Designing a minibinder against a SpoIIAA-like protein

The target is a SpoIIAA-like protein from Marinifilum flexuosum.

Target sequence: MADVVYDKVEVKNSCVIIRSFYGFVEIHEVLDSFLHMRDSLICKNVIGIVTDFESANLNFKLSDLEIVVKHINNEGIYKNIKLAIVVDTPKKTVFPIIAQAKLKEAKLKPFASLKAAMNWVCN

Starting binder sequence: QDDDEWDRIYDVAEEMYELIFYEEEVEDDESAGKKPKSMKKRLKKLKRKLLKILKFLLRRRQRRRRA

In silico complex, binder last:
């Protein structure tokens, strides 16, 4: 079971959401987090979502990624939002690479540091 | 046999992670030097290799179900 912490960071007239996962993360918890952000945190000035998995143990099956990919592809709000994924190990890197390949309009990219992820979503 | 394909996926992922990490270090340098184009091409090749291995693994699952 995972804990998720959200920070909104203001960048000039725009906003970036940083969501940090802690503990054992299952794919339905990632989907629930997207639903929470859609319903409560995303507004027109959100330009990026940085997902920090550095403190997370990912308990994903690759087939399970489809529920998150389908959500992102079906929701128009993500097409103008950069989705940065911060990973600290090679094994964690597999998941954003697969997701990136399956997304139609949304931009998703893996990073090894929060600093690089923030630079990408803001520029 | 599935273990062998997963080992190959993780070997590719290791190379990809090292390139991602290195690219981030180069981007931080802020030097006026040119960005290495070969790193972006290599990362793209590794991504394609990883996805090809995954497709092969998924096709083997389908054949086993039919048998």
């Amino acid at each position: 079971m995972a804990d998720v912490v959200y920070d909104k960071v203001e960048v000039k007239n725009s906003c970036v959401i940083i969501r940090s996962f802690y503990g054992f993360v299952e794919i339905h918890e990632v989907l629930d987090s997207f639903l929470h952000m859609r319903d409560s945190l995303i507004c027109k000035n959100v330009i990026g979502i940085v997902t920090d998995f550095e403190s997370a143990n990912l308990n994903f099956k690759l087939s399970d990624l489809e529920i998150v990919v389908k959500h992102i592809n079906n929701e128009g709000i993500y097409k103008n939002i950069k989705l940065a994924i911060v990973v600290d190990t090679p094994k964690k890197t597999v998941f954003p690479i697969i997701a990136q390949a399956k997304l139609k309009e949304a931009k998703l990219k893996p990073f090894a540091s929060l600093k690089a992820a923030m630079n990408w979503v803001c520029n | 046999q599935d273990d062998d394909e997963w080992d190959r996926i993780y070997d590719v992922a290791e190379e990809m992670y090292e390139l991602i990490f290195y690219e981030e270090e180069v981007e931080d340098d802020e030097s006026a030097g040119k960005k290495p184009k070969s790193m972006k091409k290599r990362l793209k090749k590794l991504k394609r290799k990883l996805l090809k291995i995954l497709k092969f693994l998924l096709r083997r699952r389908q054949r086993r179900r039919r048998a």

Every structure here is a prediction, and every effect on binding is judged from the computed interface rather than measured.

1. Problem: The starting binder is the first baseline, the design to beat. Its Glu5, in helix 1, has no steady partner; in helix 2, Lys47 touches target Ile97 and hydrogen-bonds to target Gln100, while Leu54 meets target Ile98. Could Glu5Asp/Lys47Arg/Leu54Tyr cost the binder some of its grip? Solution: No, the predicted grip stays about as before, and the baseline stands. Arg47 keeps only the hydrogen bond, Tyr54 spans target Leu62, Ile98 and Lys102, and binder Leu50 reaches target Ile98. Gains and losses may cancel.

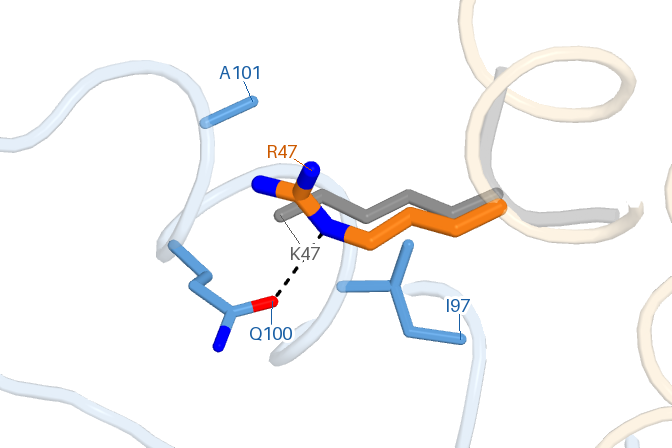
Lys47Arg beside target Ile97, Gln100 and Ala101, with the old side chain gray, the new one orange and target residues blue. The close-ups each come from a single predicted structure, whose polar contacts are dashed; the text follows the consensus of the predictions, so the two can differ.

2. Problem: In binder helix 1, Glu14 touches target Pro90, and Tyr17 covers target Val87 through Pro90 and Ala112, hydrogen-bonding to the backbone of target Asp88. Glu24 meets target Phe111, Ala112 and Ala116 and hydrogen-bonds to target Ala112 and Ser113. What is the expected outcome of Glu14Trp/Tyr17Leu/Glu24Ile? Solution: Probably much diminished binding, so the baseline stays. The binder can no longer be placed reliably. Leucine and isoleucine cannot supply the side-chain hydrogen bonds to the target's loops, a plausible cause, though no change is tested alone.

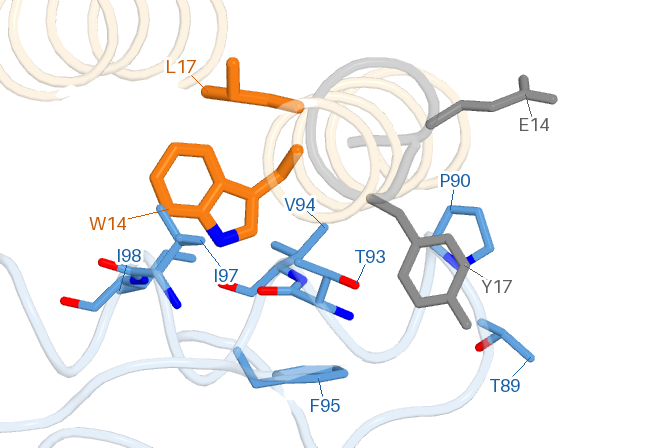
Tyr17Leu and Glu14Trp laid onto the baseline's pose, near target Thr89, Pro90, Thr93 and Val94.

3. Problem: In binder helix 2, Met39 has no steady partner, Lys47 meets target Ile97 and Gln100, and Leu54 meets target Ile98. Would Met39Ile/Lys47Arg/Leu54Tyr tighten or loosen the grip? Solution: Tighten it, by prediction, and this variant becomes the baseline. Tyr54 lies against target Leu62 and Ile98, Arg47 only grazes the target, and Ile39 stays out of contact. A broad ring may suit that nonpolar patch, but step 1 has the same tyrosine and arginine without a gain. Having Ile39 or keeping Glu5 seems to matter, for reasons the contacts do not reveal.

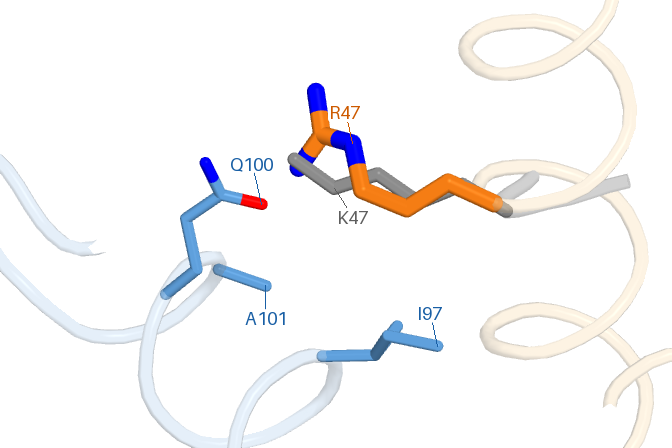
Lys47Arg with target Ile97, Gln100 and Ala101.

4. Problem: Binder Tyr17 covers the target loop around Asp88, binder Ile20 rests on target Phe111, and binder Leu51 touches target Ile98 and Ala101. Would Tyr17His/Ile20Lys/Leu51Val make a stronger or a weaker candidate? Solution: Far weaker, the prediction suggests, and the baseline holds. No dependable arrangement of the complex emerges. Putting a charge against the nonpolar ring of target Phe111 may be costly, although the two smaller side chains could contribute.

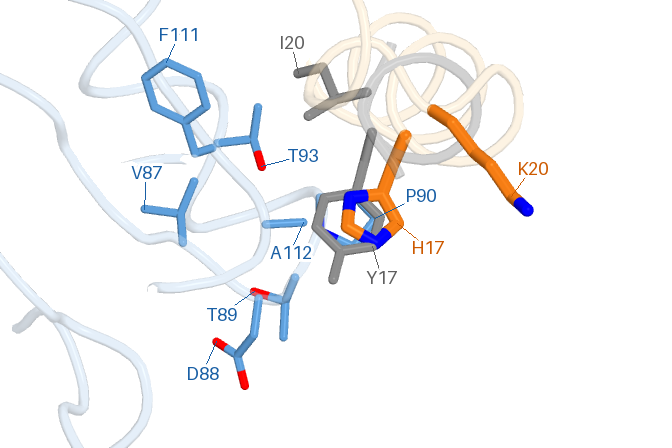
Tyr17His and Ile20Lys near target Asp88, Pro90, Phe111 and Ala112.

5. Problem: In binder helix 1, Met16 touches target Ile97, Tyr17 hydrogen-bonds to target Asp88, and Phe21 leans on target Ala112. Could Met16Gln/Tyr17Trp/Phe21Leu cost some grip? Solution: No, the modelled grip is much the same, and the changes are not kept. Trp17 loses the hydrogen bond but covers tyrosine's patch plus target Thr93. Gln16 and Leu21 merely brush their partners, and binder Ile20 leaves target Phe111. The larger ring may offset these losses.

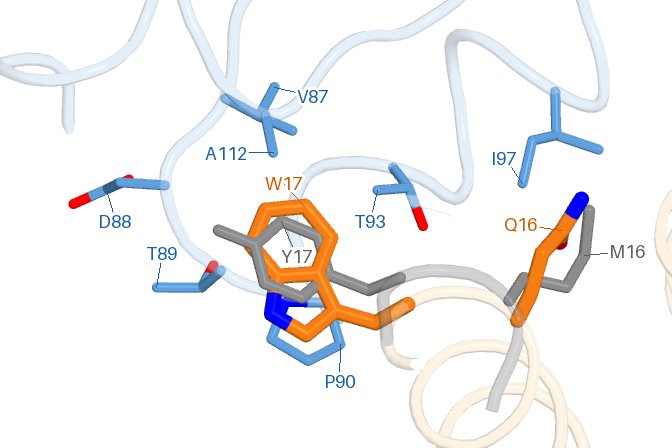
Tyr17Trp and Met16Gln with target Val87 through Pro90, Thr93, Ile97 and Ala112.

6. Problem: Binder Ala13, in helix 1, lightly touches target Pro90 and Val94, and binder Glu14 rests on the same proline. What outcome is expected from Ala13Lys/Glu14Gln? Solution: Probably a large loss of binding, leaving the baseline in place. The binder's position becomes uncertain. A long, charged lysine likely cannot fit where alanine's methyl group faces nonpolar surface, though its effect is not separated from that of Gln14.

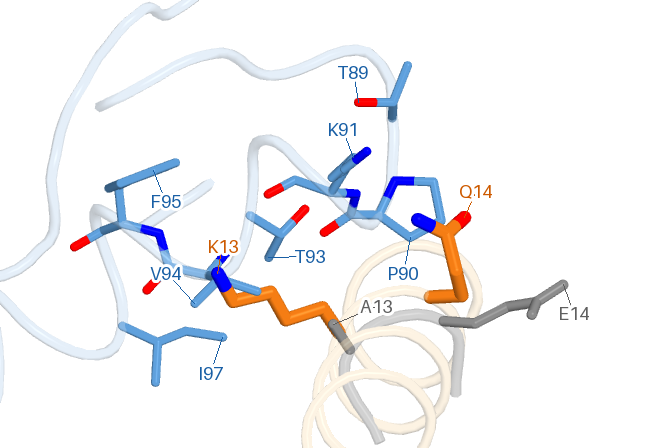
Ala13Lys and Glu14Gln laid onto the baseline's pose, near target Pro90, Thr93, Val94 and Ile97.

7. Problem: Binder Glu14 meets target Pro90, Arg47 skims target Ile97, Gln100 and Ala101, and binder Leu51 contacts target Ile98 and Ala101. Would Glu14Ala/Arg47Thr/Leu51Phe tighten or loosen the grip? Solution: Loosen it greatly, by prediction, so the baseline is retained. Ala14 still meets target Pro90, Thr47 grazes target Ile97, and Phe51 keeps only target Ala101. A rigid ring at 51 may sit poorly against the target helix, but these modest contact shifts do not establish the cause.

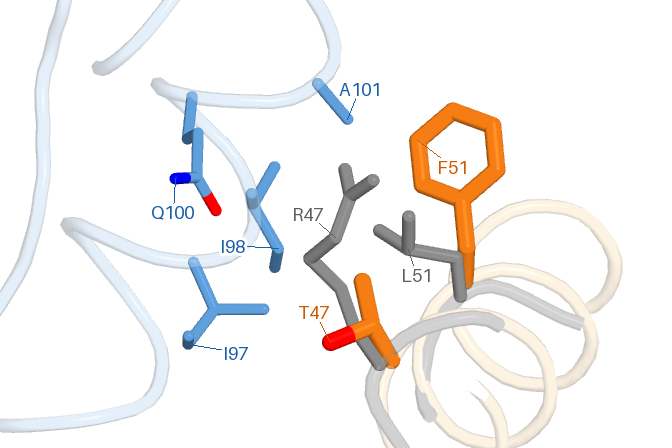
Leu51Phe and Arg47Thr facing target Ile97, Ile98, Gln100 and Ala101.

8. Problem: Binder Glu14 and Phe21 touch target Pro90 and Ala112, respectively. Would Glu14Phe/Phe21Tyr be a stronger or a weaker candidate? Solution: Neither; it seems equivalent in the model, and the baseline stays. Each ring keeps its predecessor's partner. Position 14 apparently needs no negative charge, and the added hydroxyl at 21 finds no hydrogen bond to the target.

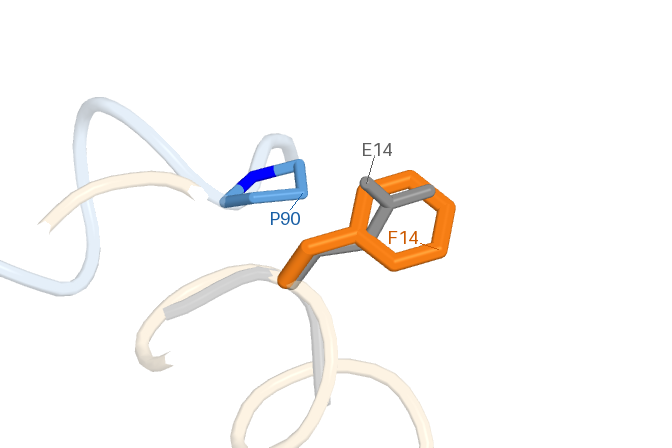
Glu14Phe beside target Pro90.

9. Problem: Binder Tyr17 hydrogen-bonds to the backbone of target Asp88, and binder Asp28, farther along helix 1, forms a salt bridge with target Lys115. Could Tyr17His/Asp28Gly weaken the binder's grip? Solution: No, the computed grip is about unchanged, and the baseline remains. His17 hydrogen-bonds to the backbone of target Val87 and touches target Asp88 through Pro90, while Gly28 loses contact. Histidine's polar ring seems a workable substitute for tyrosine, and the salt bridge appears dispensable.

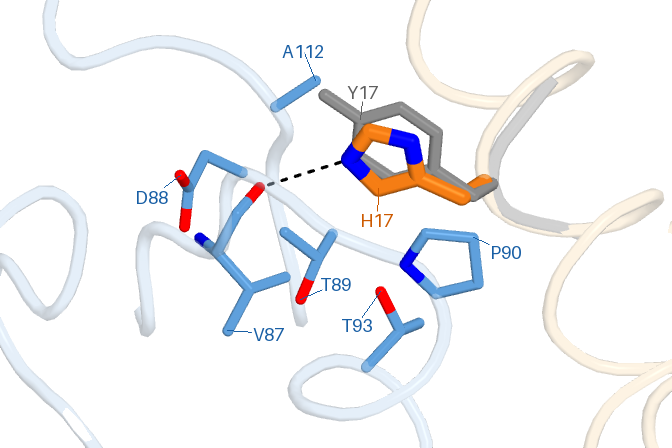
Tyr17His with target Val87 through Pro90, Thr93 and Ala112.

10. Problem: In binder helix 2, Leu50 rests on target Ile97, and Leu51 on target Ile98 and Ala101. What is the expected outcome of Leu50Ile/Leu51Val? Solution: Probably improved binding, and both changes enter the baseline. Ile50 keeps target Ile97, while Val51 keeps only target Ala101. No contact is gained, so the reason is unclear; compact branched side chains may let the helices settle together better. With His17 and Val51 each tolerated in other company, Ile20Lys becomes the leading suspect in step 4.

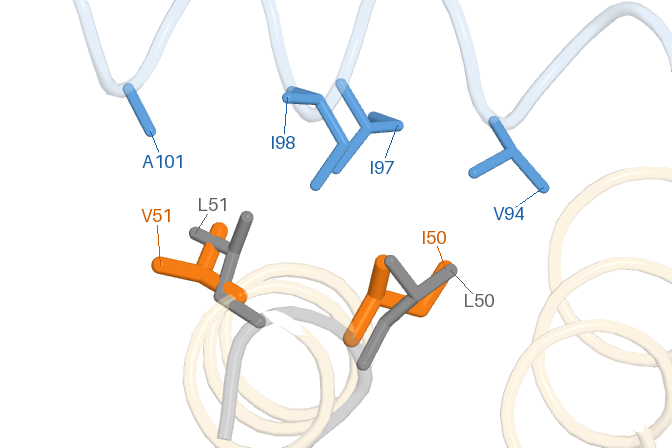
Leu51Val and Leu50Ile facing target Val94, Ile97, Ile98 and Ala101.

11. Problem: Binder Arg48, Ile53 and Arg60 lie in helix 2 without lasting target contacts. Would Arg48Lys/Ile53Leu/Arg60Lys tighten or loosen the grip? Solution: Likely neither, according to the prediction, so the baseline stands. The replacements also stay clear of the target. Each preserves charge or nonpolar character, which probably leaves the binding face undisturbed.

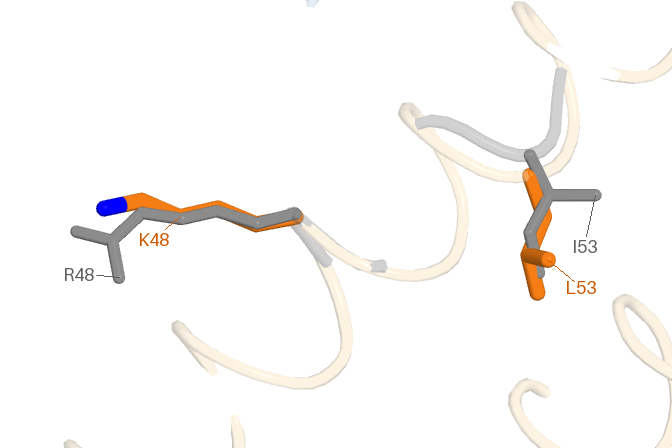
Arg48Lys and Ile53Leu, with no target residue close enough to draw.

12. Problem: In binder helix 1, Ile9 touches target Val94, Tyr10 lies against target Lys91 and Val94, and binder Tyr17 covers the target loop around Asp88. Would Ile9Leu/Tyr10Val/Tyr17His be a stronger or a weaker candidate? Solution: Much weaker in the model, and it is set aside. Leu9 keeps its partner and His17 behaves as in step 9, but Val10 no longer reaches the target. Binder Ala13 also loses target Pro90, although binder Ile50 gains target Ile98. Losing the reach of the Tyr10 ring is the likeliest cause, though that change is not isolated.

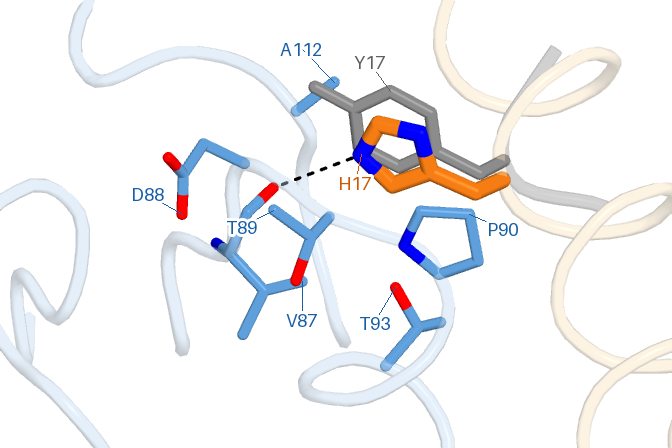
Tyr17His near target Val87 through Pro90, Thr93 and Ala112.

13. Problem: Binder Ile50 and Val51 touch target Ile97 and Ala101, respectively. Could Ile50Phe/Val51Tyr cost the binder some grip? Solution: Yes, the predicted grip loosens sharply, and the baseline is kept. Phe50 spreads over target Val94, Ile97 and Ile98. Binder Tyr51 keeps target Ala101 and hydrogen-bonds to target Ile97 and Gln100, while binder Tyr54 gains target Lys102. Yet binder Ile9, Ala13 and Arg47 lose their hold on target Val94, Pro90 and Ile97, respectively. The bulky rings may prop the binder away, gaining local contacts at the expense of overall fit.

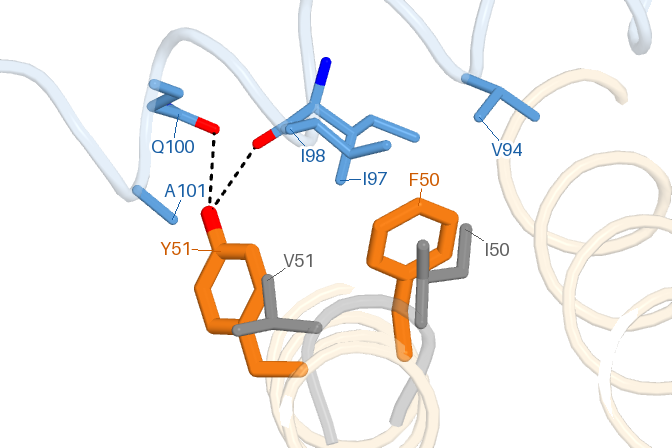
Val51Tyr and Ile50Phe with target Val94, Ile97, Ile98, Gln100 and Ala101.

14. Problem: Binder Ala13 sits against target Pro90, Tyr17 against the adjoining target loop, and Phe21 against target Ala112. What outcome is expected from Ala13Glu/Tyr17Lys/Phe21Trp? Solution: Probably greatly diminished binding, so nothing carries forward. The predicted complex is too uncertain to assign contacts. As in step 6, a larger, charged residue at 13 may crowd the interface, though losing the ring at 17 or enlarging the one at 21 could also matter.

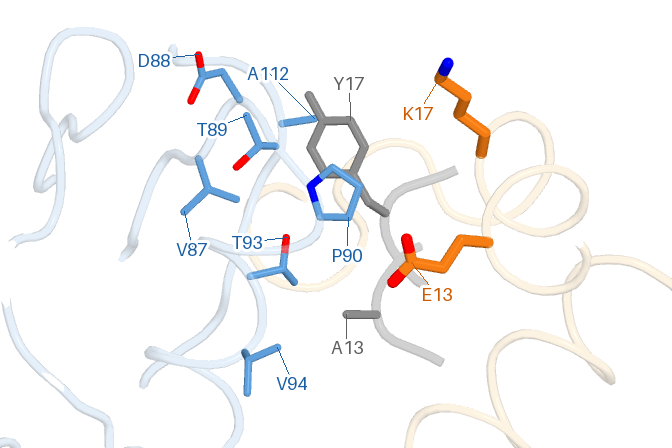
Tyr17Lys and Ala13Glu laid onto the baseline's pose, near target Asp88, Pro90, Thr93 and Val94.

15. Problem: Binder Ile9 touches target Val94, while binder Gln1, at the chain's start, and Val26, in helix 1, have no steady partners. Would Gln1Ser/Ile9Met/Val26Ile tighten or loosen the grip? Solution: Tighten it, the model suggests, and this becomes the baseline. Met9 now meets target Leu62, and the other two remain out of contact. Methionine's long, flexible chain may fit this nonpolar area better, but the gain belongs to the three changes together.

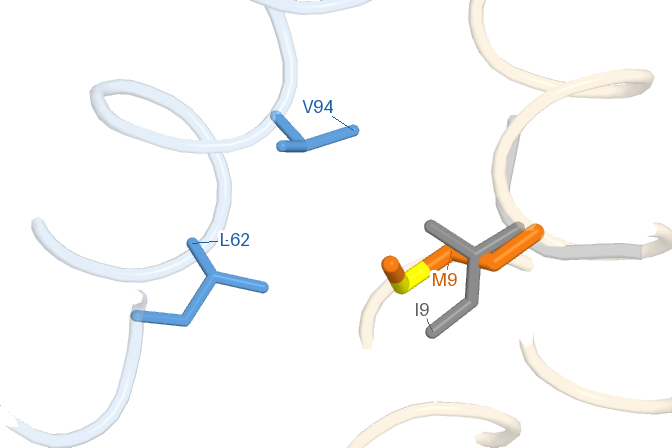
Ile9Met with target Leu62 and Val94.

16. Problem: Binder Asp3, in helix 1, and Arg60, in helix 2, make no consistent target contact. Would Asp3Glu/Arg60Lys be a stronger or a weaker candidate? Solution: Neither; its predicted binding seems equivalent, and the baseline holds. Both replacements keep their charge and remain off the interface, which probably explains the tie. Binder Met9 picks up target Val94 without evident benefit.

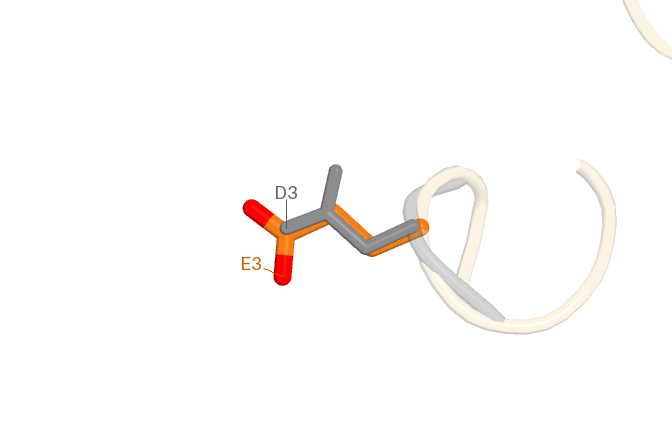
Asp3Glu, with no target residue near enough to show.

17. Problem: Binder Ala32, in the connecting loop, and Ser38 and Leu57, in helix 2, lack steady target partners. Could Ala32Lys/Ser38Lys/Leu57Ile cost some grip? Solution: No, the computed grip stays about level, and the baseline is unchanged. None of the new side chains engages the target, so the added positive charge presumably has little to act on.

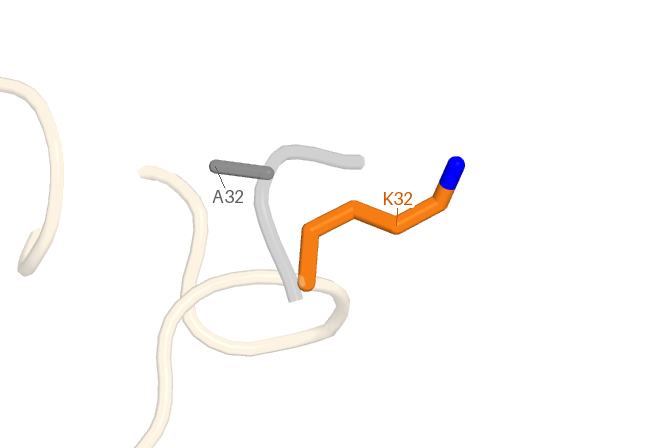
Ala32Lys, with no target residue within drawing range.

The best design is the baseline from step 15, which also carries the changes from steps 3 and 10. It differs from the start by Gln1Ser/Ile9Met/Val26Ile/Met39Ile/Lys47Arg/Leu50Ile/Leu51Val/Leu54Tyr and is predicted to bind far better, with a confidently modelled interface.

Final binder sequence: SDDDEWDRMYDVAEEMYELIFYEEEIEDDESAGKKPKSIKKRLKKLRRKIVKIYKFLLRRRQRRRRA

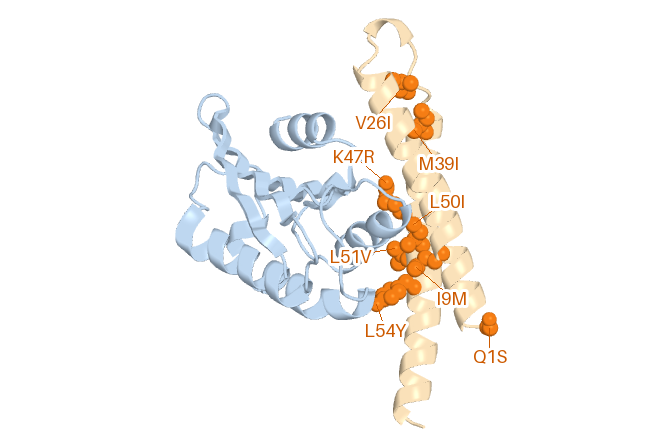
The whole final complex, with the target pale blue, the binder pale orange and side chains that differ from the start as orange spheres.

On binder helix 1, the predictions favor a ring at 17 over target Val87 through Pro90, with tyrosine, tryptophan and histidine all appearing workable. They also favor keeping Tyr10 against target Lys91 and Val94, a small Ala13 beside target Pro90, and a nonpolar Ile20 against target Phe111. Binder Glu24 supplies hydrogen bonds to target Ala112 and Ser113 that seem worth preserving, while binder Trp6 and Met9 give target Leu62 nonpolar cover. Binder positions 14, 16, 21 and 28 appear more forgiving.

On helix 2, the predictions favor compact, branched Ile50 and Val51 against target Ile97 and Ala101. Binder Arg47 also rests on target Ile97, and binder Tyr54 spans target Leu62 and Ile98 while hydrogen-bonding to the backbone of target Ser63. Because the changes come in groups, each preference is an inference. On that basis, the features to avoid are long, charged side chains at binder positions 13 and 20, loss of the rings at 10 and 17, a nonpolar residue at 24, and bulky aromatics at 50 and 51, even when they add contacts.